User: The target is the bacterial molybdopterin synthase sulfur carrier subunit.

Target sequence: MNINVLYFASLADEANCQQEQVTLAPDTSLAQLYEQLRDKHHFSRPQADLRVAVNDYFAKWDDPINDGDSVVFITPVAGG

Starting antibody Fv, numbered sequentially along each chain: VH: QVQLQQSDAELVKPGASVKISCKASGYTFIGRHMHWAKQKPEQGLEWIGYINLKDDATKYNEKFKGKATLTADKSSSTAYMQLNSLTSEDSAVYFCKRGLLSHWGQGTTLTVSS VL: DIQMTQSPASLSVSVGETVTITCRASENVGIDLAWYQQKQGKSPQLLVYAADFLADGVPSRFSGSGSGTQYSLKINSLQSEDFGSYYCQHDTKYGSTFGGGTRLEIK

Structure prediction before any mutation:
């Protein structure tokens, strides 16, 4: 399945982009997605520091991901 | 920078319709929601509804079903709210706001006057 | 469908005091709760999102707390620029509602 990931604040800086198309295996969880992207981009923040949203709704980390979803990882923002 | 620029103030007659615009910049418009709110002078905020900017799906406050219609033009990153069958009760400031990590438009004043 | 009961409706306080504003949801809204500040004649501005995350540029004297059906915004050591109106909002896939608002005035 193909999804769009949106990055804000420090995650956007660390990924060096504001968004990214990602291809996932079926049944990949939001938690697994974050860990894959954390490994890829060397994100400093663990999952426990974050909130996750799917299609502009807050989601649980074990919620399903569907083809074409927009996924956003939301950090505590400390500036600009 | 995230910006939501709303259209200018409107003065309209009862029974008319008006279409208020909200042009977004500084973020990815598609895949987000755009919310609309109403505020009468010295009163609180009322949620009107939102539009999902990926698939144009809408959700409305029951109070505003039939009154408000939400649309968007993805090519111009602009959301729209049409208000129908205007009465003096519709005179208010109307705001657009981005869903999560909210930014607000500057507001559009609507005056319905005979 | 979800009702948001915000209290108090108004509050008269002095600079330096600590203020707590509450929102109670008729149903569980989880972390789908934001707080906004609105100064007279201006658009609202985000203070808190996801119930307890401070928005960018918001002073640390502001804090959000709560989950489920009960949420609070706390302002420690109130400053003159904090006077104005405050609103909570829930925003779930089932819809959204604003609280009735709290007008915070100088005593």
């Amino acid at each position: 399945m193909n999804i769009n990931v949106l990055y804000f604040a420090s995650l956007a800086d660390e990924a060096n982009c504001q968004q990214e198309q990602v291809t996932l295996a079926p049944d990949t969880s939001l938690a697994q997605l974050y860990e894959q992207l954390r490994d890829k981009h060397h994100f400093s923040r663990p999952q426990a520091d974050l909130r996750v949203a799917v299609n502009d709704y807050f989601a649980k980390w074990d919620d399903p991901i569907n083809d074409g979803d927009s996924v956003v990882f939301i950090t505590p923002v400390a500036g600009g | 920078q995230v910006q939501l620029q709303q259209s200018d103030a409107e003065l309209v007659k009862p029974g008319a319709s008006v279409k208020i615009s909200c042009k977004a910049s500084g973020y990815t418009f598609i895949g987000r929601h755009m919310h609309w709110a109403k505020q009468k002078p010295e009163q609180g905020l009322e949620w009107i509804g939102y539009i999902n900017l990926k698939d144009d799906a809408t959700k409305y406050n029951e109070k505003f079903k039939g009154k408000a219609t939400l649309t968007a033009d993805k090519s111009s990153s602009t959301a729209y709210m049409q208000l129908n069958s205007l009465t003096s009760e519709d005179s208010a400031v109307y705001f657009c706001k981005r869903g999560l990590l909210s930014h607000w438009g500057q507001g559009t004043t609507l005056t319905v006057s005979s | 469908d979800i009702q948001m009961t915000q209290s108090p409706a108004s509050l008269s306080v002095s600079v330096g005091e600590t203020v707590t504003i509450t929102c109670r949801a008729s149903e569980n809204v989880g972390i789908d709760l934001a707080w906004y500040q609105q100064k007279q004649g201006k658009s609202p501005q985000l203070l808190v999102y996801a119930a307890d995350f401070l928005a960018d540029g918001v002073p640390s004297r502001f804090s959000g707390s709560g989950s489920g059906t009960q949420y609070s915004l706390k302002i420690n050591s109130l400053q003159s620029e904090d006077f104005g109106s405050y609103y909570c909002q829930h925003d779930t896939k089932y819809g959204s509602t604003f609280g009735g608002g709290t007008r915070l005035e100088i005593k």

Advisor: All structures and binding effects discussed here are computed predictions rather than experimental measurements.

User: The first trial changes heavy His33 to Phe and heavy Leu100 to Asp. What happens?

Advisor: The variant is a poorer predicted binder, with no reliable pose. His33 in CDR-H1 hydrogen-bonds to the backbone of target Asn55, which Phe's side chain cannot do. Leu100 in CDR-H3 packs against target Asp56 and Phe58, where another negative charge may be repelled. Either substitution could be responsible.

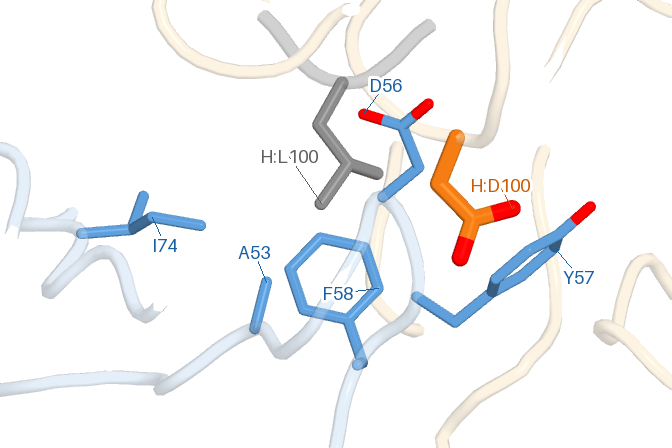
Heavy Leu100 to Asp near target Asp56, Tyr57 and Phe58, with the old side chain gray, the new orange and the target blue. Throughout, dashed lines are the polar contacts of just the one model drawn; the text follows the consensus of the predictions, so the two can differ.

User: What about heavy Gly31 to Ser with heavy Tyr50 to Glu?

Advisor: This is a better predicted binder, and both substitutions carry forward. Glu50 in CDR-H2 keeps Tyr's hydrogen bond and packing with target Tyr57, which now also hydrogen-bonds to heavy Lys59 and meets heavy Leu100. Ser31 makes no lasting contact. A more fully engaged Tyr57 may explain the gain.

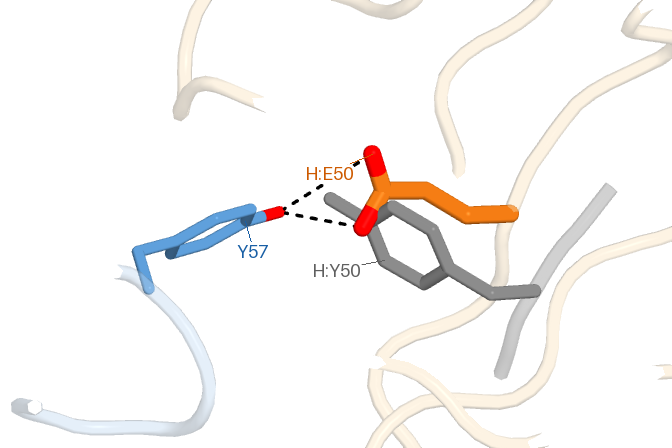
Heavy Tyr50 to Glu beside target Tyr57.

User: Next are heavy Phe29 to Leu, heavy Leu101 to Tyr, light Gly30 to Tyr and light Ile31 to Val.

Advisor: Binding is more likely, by the model, so all four stay. The larger Tyr101 in CDR-H3 reaches target Val77 as well as Phe8, and heavy Ile30 gains target Phe8 and Val72. In CDR-L1, Tyr30 grazes target Phe58, while Val31 keeps target Arg51 but loses Phe58. Leu29 has no steady contact. Broader hydrophobic packing may outweigh the loss of heavy Arg32's salt bridge to target Asp56, though no single substitution can be credited.

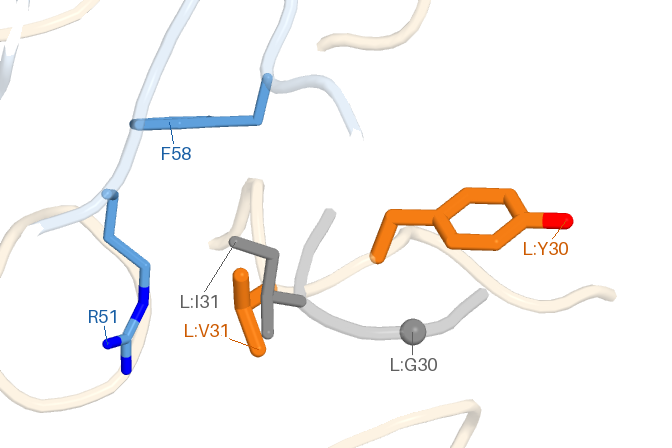
Light Ile31 to Val and Gly30 to Tyr, with target Arg51 and Phe58.

User: How does light Phe53 to Ile fare?

Advisor: It is a far poorer predicted binder than the best design so far. Phe53 in CDR-L2 lies against target Arg51, Ile74, Thr75 and Pro76, and with Ile the model finds no convincing pose. A branched side chain probably cannot cover this patch as a flat ring does.

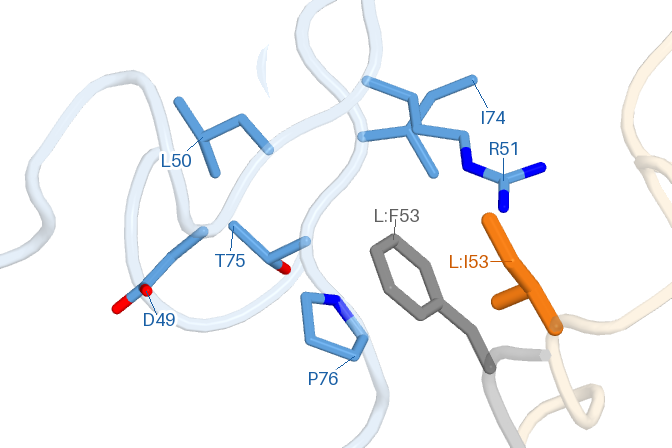
Light Phe53 to Ile, with target Arg51, Ile74, Thr75 and Pro76.

User: And light Phe53 to Asn?

Advisor: By the model, it is much less likely to bind, again without a dependable pose. A small polar amide seems ill suited to replacing the ring's broad nonpolar contact.

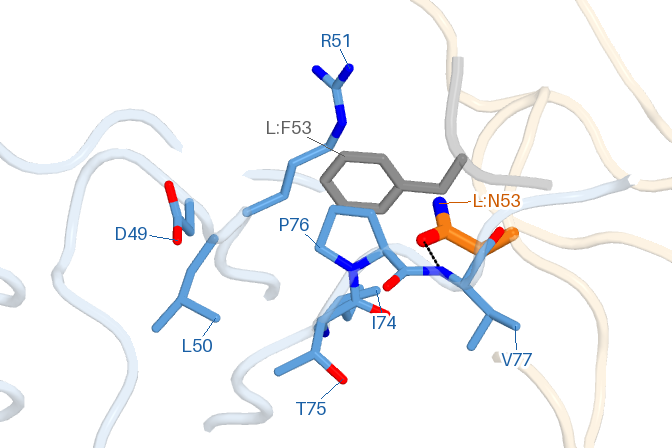
Light Phe53 to Asn, with target Arg51, Ile74, Thr75 and Pro76.

User: Suppose heavy Tyr27 to Leu, heavy Leu100 to Pro, light Phe53 to Tyr and light Asp91 to Thr come together.

Advisor: The result is a much poorer predicted binder whose placement is uncertain. Tyr27 and Asp91 only brush the target, so suspicion falls on the others. Pro could distort CDR-H3, where Leu100 covers target Ala53, Asp56 and Phe58, and Tyr53 adds a hydroxyl that may not fit. Neither is isolated here.

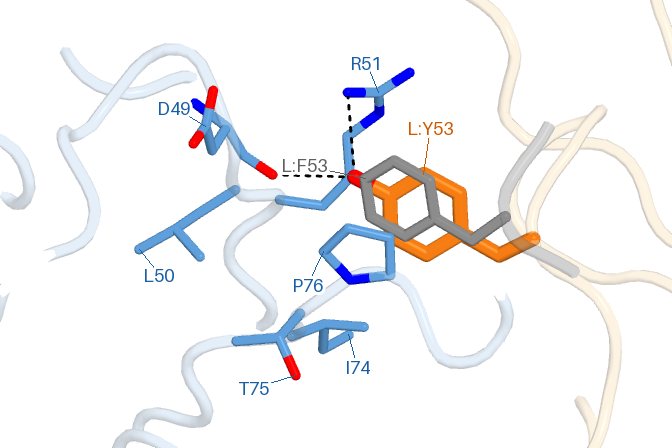
Light Phe53 to Tyr, with target Arg51, Ile74, Thr75 and Pro76.

User: What does light Asp32 to Ser do?

Advisor: It makes a better predicted binder and is kept. Asp32 in CDR-L1 packs against target Phe58, whereas Ser hardly reaches it. Light Phe53 gains target Leu50, and heavy His33 loses its backbone hydrogen bond to target Asp56. Removing a charge beside a hydrophobic ring may be the benefit.

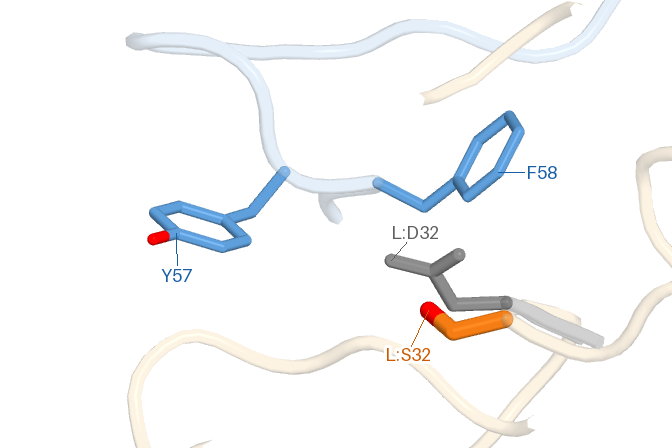
Light Asp32 to Ser near target Tyr57 and Phe58.

User: How about heavy Tyr27 to Asn?

Advisor: Predicted binding is about the same, so Tyr stays. It has no steady contact from this CDR-H1 position, and Asn only skims target Gln18.

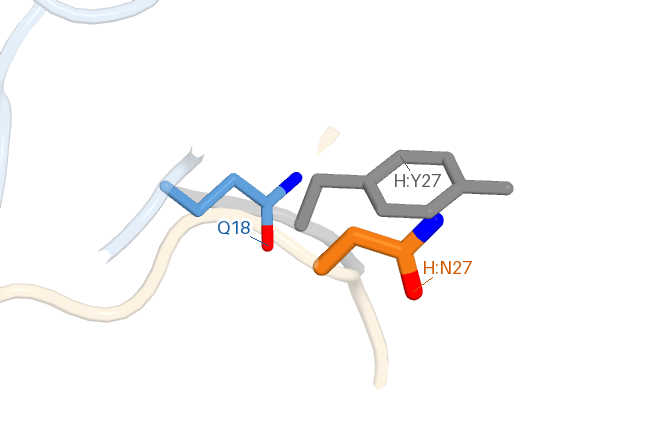
Heavy Tyr27 to Asn near target Gln18.

User: Now the light chain takes Val31 to Ala, Tyr49 to His, Ala50 to Phe and Asp56 to Glu.

Advisor: That combination is far less likely to bind, by the model, and gives no trustworthy pose. Framework Tyr49 packs against target Phe8, Ile74 and Val77 and hydrogen-bonds to the backbone of Thr75 and Val77; His may be too short for that. Val31 and Ala50 both touch target Phe58, so resizing them could also hurt. Light Asp56 is peripheral.

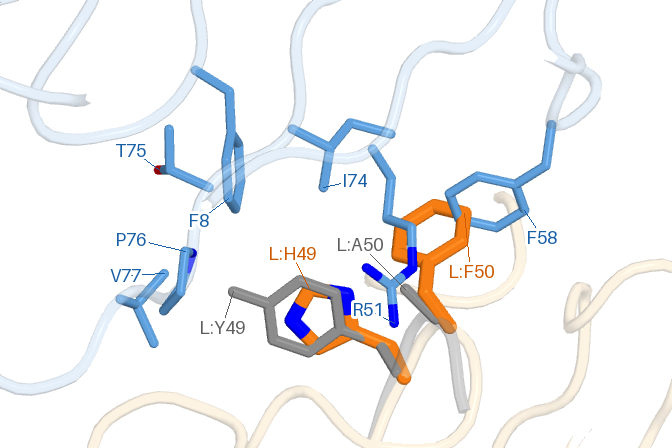
Light Tyr49 to His and Ala50 to Phe, laid onto the earlier design's pose, with target Phe8, Phe58, Ile74 and Val77.

User: What comes of heavy Met34 to Phe with heavy Asn52 to Asp?

Advisor: The pair gives a better predicted binder and joins the best design so far. Neither new residue steadily touches the target, and Asn52 only grazed target Asp56. Heavy Arg32, however, now packs against and hydrogen-bonds to target Asn55, while heavy His33 regains its backbone bond to Asp56 and loses a bond to target Tyr57. The effect may be indirect, through the positioning of CDR-H1.

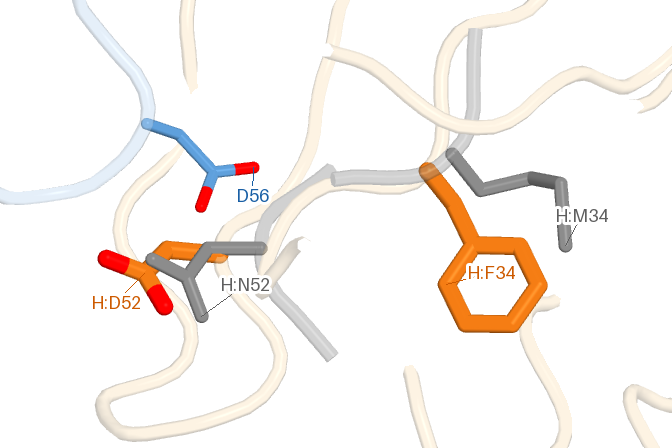
Heavy Asn52 to Asp and Met34 to Phe, with target Asp56.

User: Consider heavy His33 to Ser, heavy Glu50 to Gln, light Asp52 to Ser and light Thr92 to Glu.

Advisor: This variant is a far poorer predicted binder, lacking a credible pose. It removes His33's ring from target Asp56 and Tyr57, neutralizes Tyr57's partner Glu50, and gives up Asp52's salt bridge to target Arg51. It also adds a charge at light 92, on the fringe of Tyr57. Their separate costs are unknown.

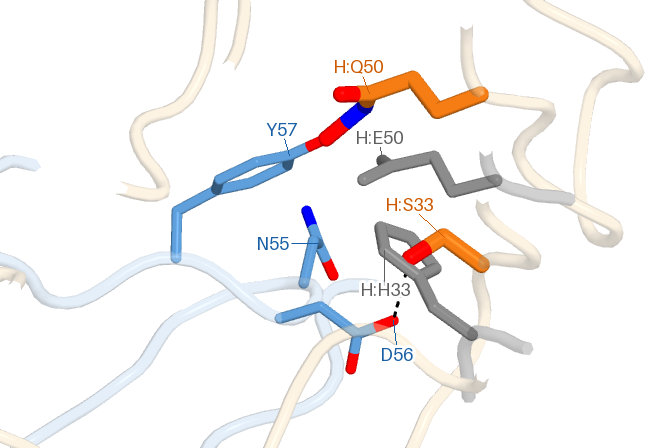
Heavy His33 to Ser and Glu50 to Gln, with target Asn55, Asp56 and Tyr57.

User: And heavy Arg32 to Ser with light Val29 to Ile?

Advisor: The design is about as likely to bind, by the model, and neither is kept. Ser32 retains the backbone bond to target Asp56 but drops Arg's hydrogen bonds to target Asn55 and Ser70. Heavy Lys54 leaves target Gly68 and takes over both, which may compensate.

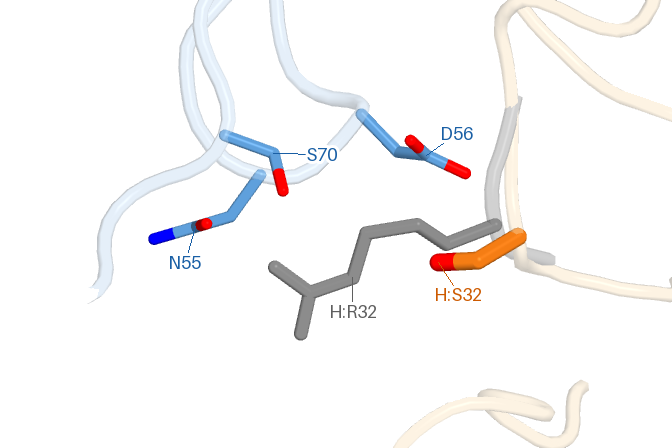
Heavy Arg32 to Ser, with target Asn55, Asp56 and Ser70.

User: What about light Val29 to Ile alone?

Advisor: It leaves an equally good predicted binder, and Val stays. Neither side chain makes steady target contact from this CDR-L1 position.

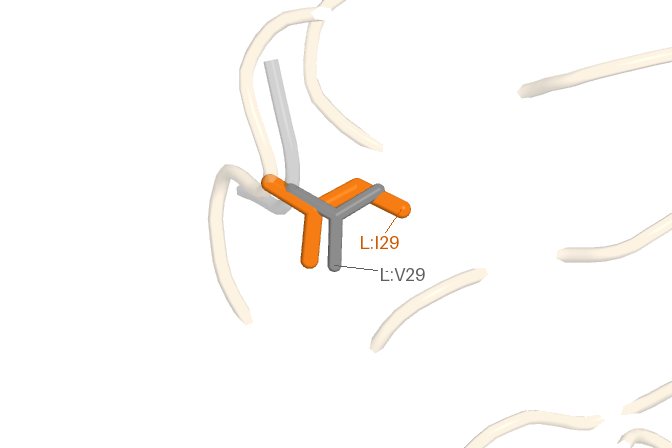
Light Val29 to Ile, with no target residue close enough to draw.

User: How does light Val31 to His do?

Advisor: Binding becomes much less likely, by the model. Val packs against target Arg51 and Phe58, but His scarcely meets either. Light Tyr49 also loses target Phe8, and new hydrogen bonds from heavy His33 do not make up the difference. The site appears to prefer a compact nonpolar side chain.

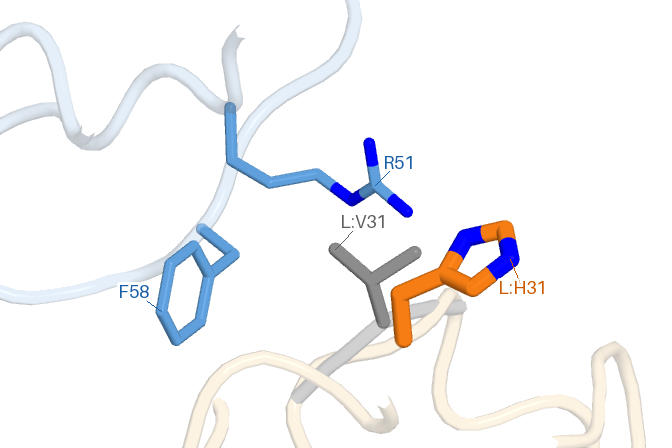
Light Val31 to His, with target Arg51 and Phe58.

User: What if heavy Asp56 to Gly accompanies light Val29 to Ile?

Advisor: Predicted binding is essentially unchanged, and the best design so far stands. Heavy 56 in CDR-H2, like light 29, has no lasting target contact before or after.

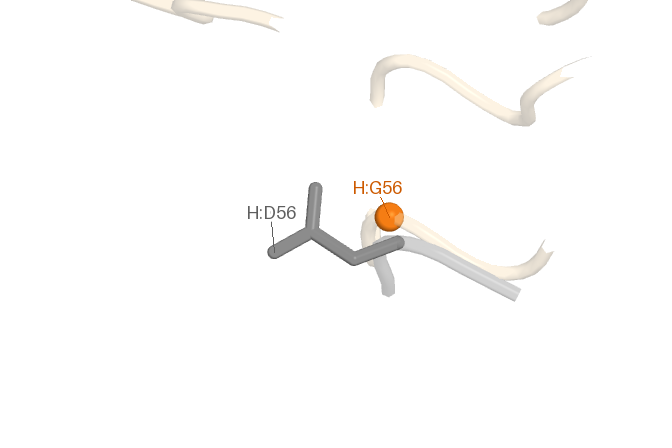
Heavy Asp56 to Gly, with no target residue close enough to draw.

User: Take heavy Thr28 to Val with light Val31 to Lys, Ala50 to Leu and Asp91 to Arg.

Advisor: Together they make a much poorer predicted binder. Lys31 loses target Arg51 and Phe58, perhaps repelled by the arginine, and heavy Ile30 slips off target Phe8 and Val72. Val28 loses a faint touch on target Gln18. These losses seem to outweigh Leu50 reaching Arg51 and Arg91 engaging target Tyr57 and the Asp56 backbone.

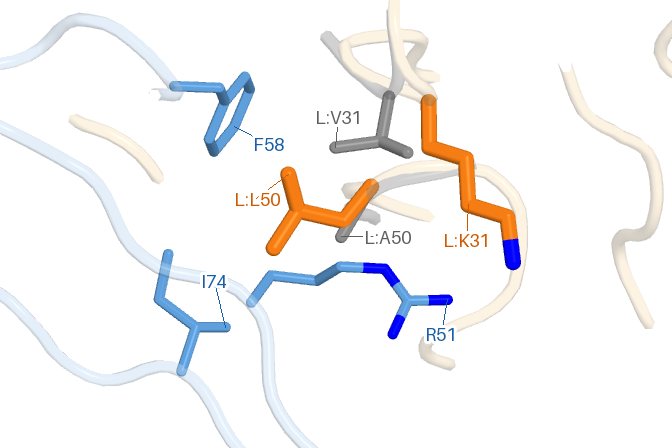
Light Ala50 to Leu and Val31 to Lys, with target Arg51, Phe58 and Ile74.

User: And light Asp91 to Thr alone?

Advisor: It is neither a better nor a poorer predicted binder, so Asp remains. Thr in CDR-L3 packs against target Tyr57, which Asp only brushes, but the added contact brings no evident gain.

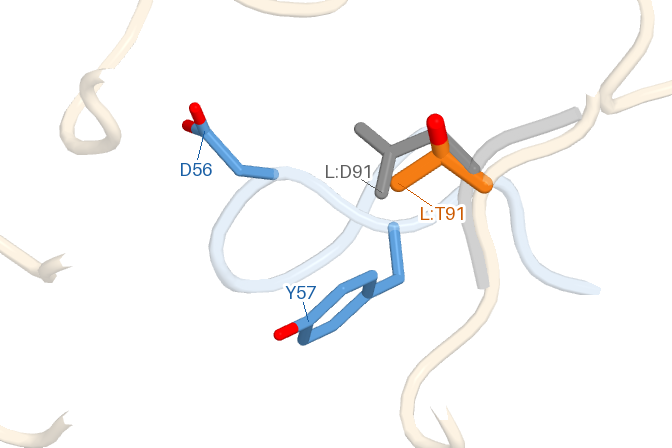
Light Asp91 to Thr, with target Asp56 and Tyr57.

User: Which design is best overall, and what does this target want?

Advisor: The best is the one completed by heavy Met34 to Phe and Asn52 to Asp, a far better predicted binder than the start, with a confidently modelled interface.

Final sequence: VH: QVQLQQSDAELVKPGASVKISCKASGYTLISRHFHWAKQKPEQGLEWIGEIDLKDDATKYNEKFKGKATLTADKSSSTAYMQLNSLTSEDSAVYFCKRGLYSHWGQGTTLTVSS VL: DIQMTQSPASLSVSVGETVTITCRASENVYVSLAWYQQKQGKSPQLLVYAADFLADGVPSRFSGSGSGTQYSLKINSLQSEDFGSYYCQHDTKYGSTFGGGTRLEIK

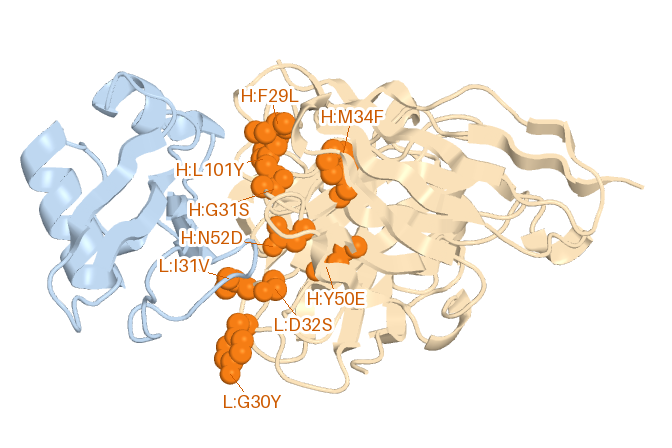
The final complex, with the target pale blue, the binder pale orange and side chains that differ from the start as orange spheres.

The predictions favor aromatic cover for the target's stretch from Ile74 to Val77, supplied by light Phe53, light Tyr49 and heavy Tyr101, with heavy Ile30 on target Phe8 and Val72. Around target Phe58, they favor nonpolar heavy Leu100 and small, uncharged light Val31, Ser32 and Ala50, with acidic light Asp52 facing nearby target Arg51. Target Asp56 and Tyr57 are held by heavy His33's ring and backbone, with heavy Glu50 and Lys59 hydrogen-bonding to Tyr57. Heavy 27, 32 and 56 and light 29 and 91 tolerate some change.

The clearest things to avoid are Ile or Asn at light 53 and His at light 31. With less certainty, since these came only in combinations, the predictions also disfavor Lys at light 31, Asp or Pro at heavy 100, and replacing heavy His33, light Tyr49 or light Asp52.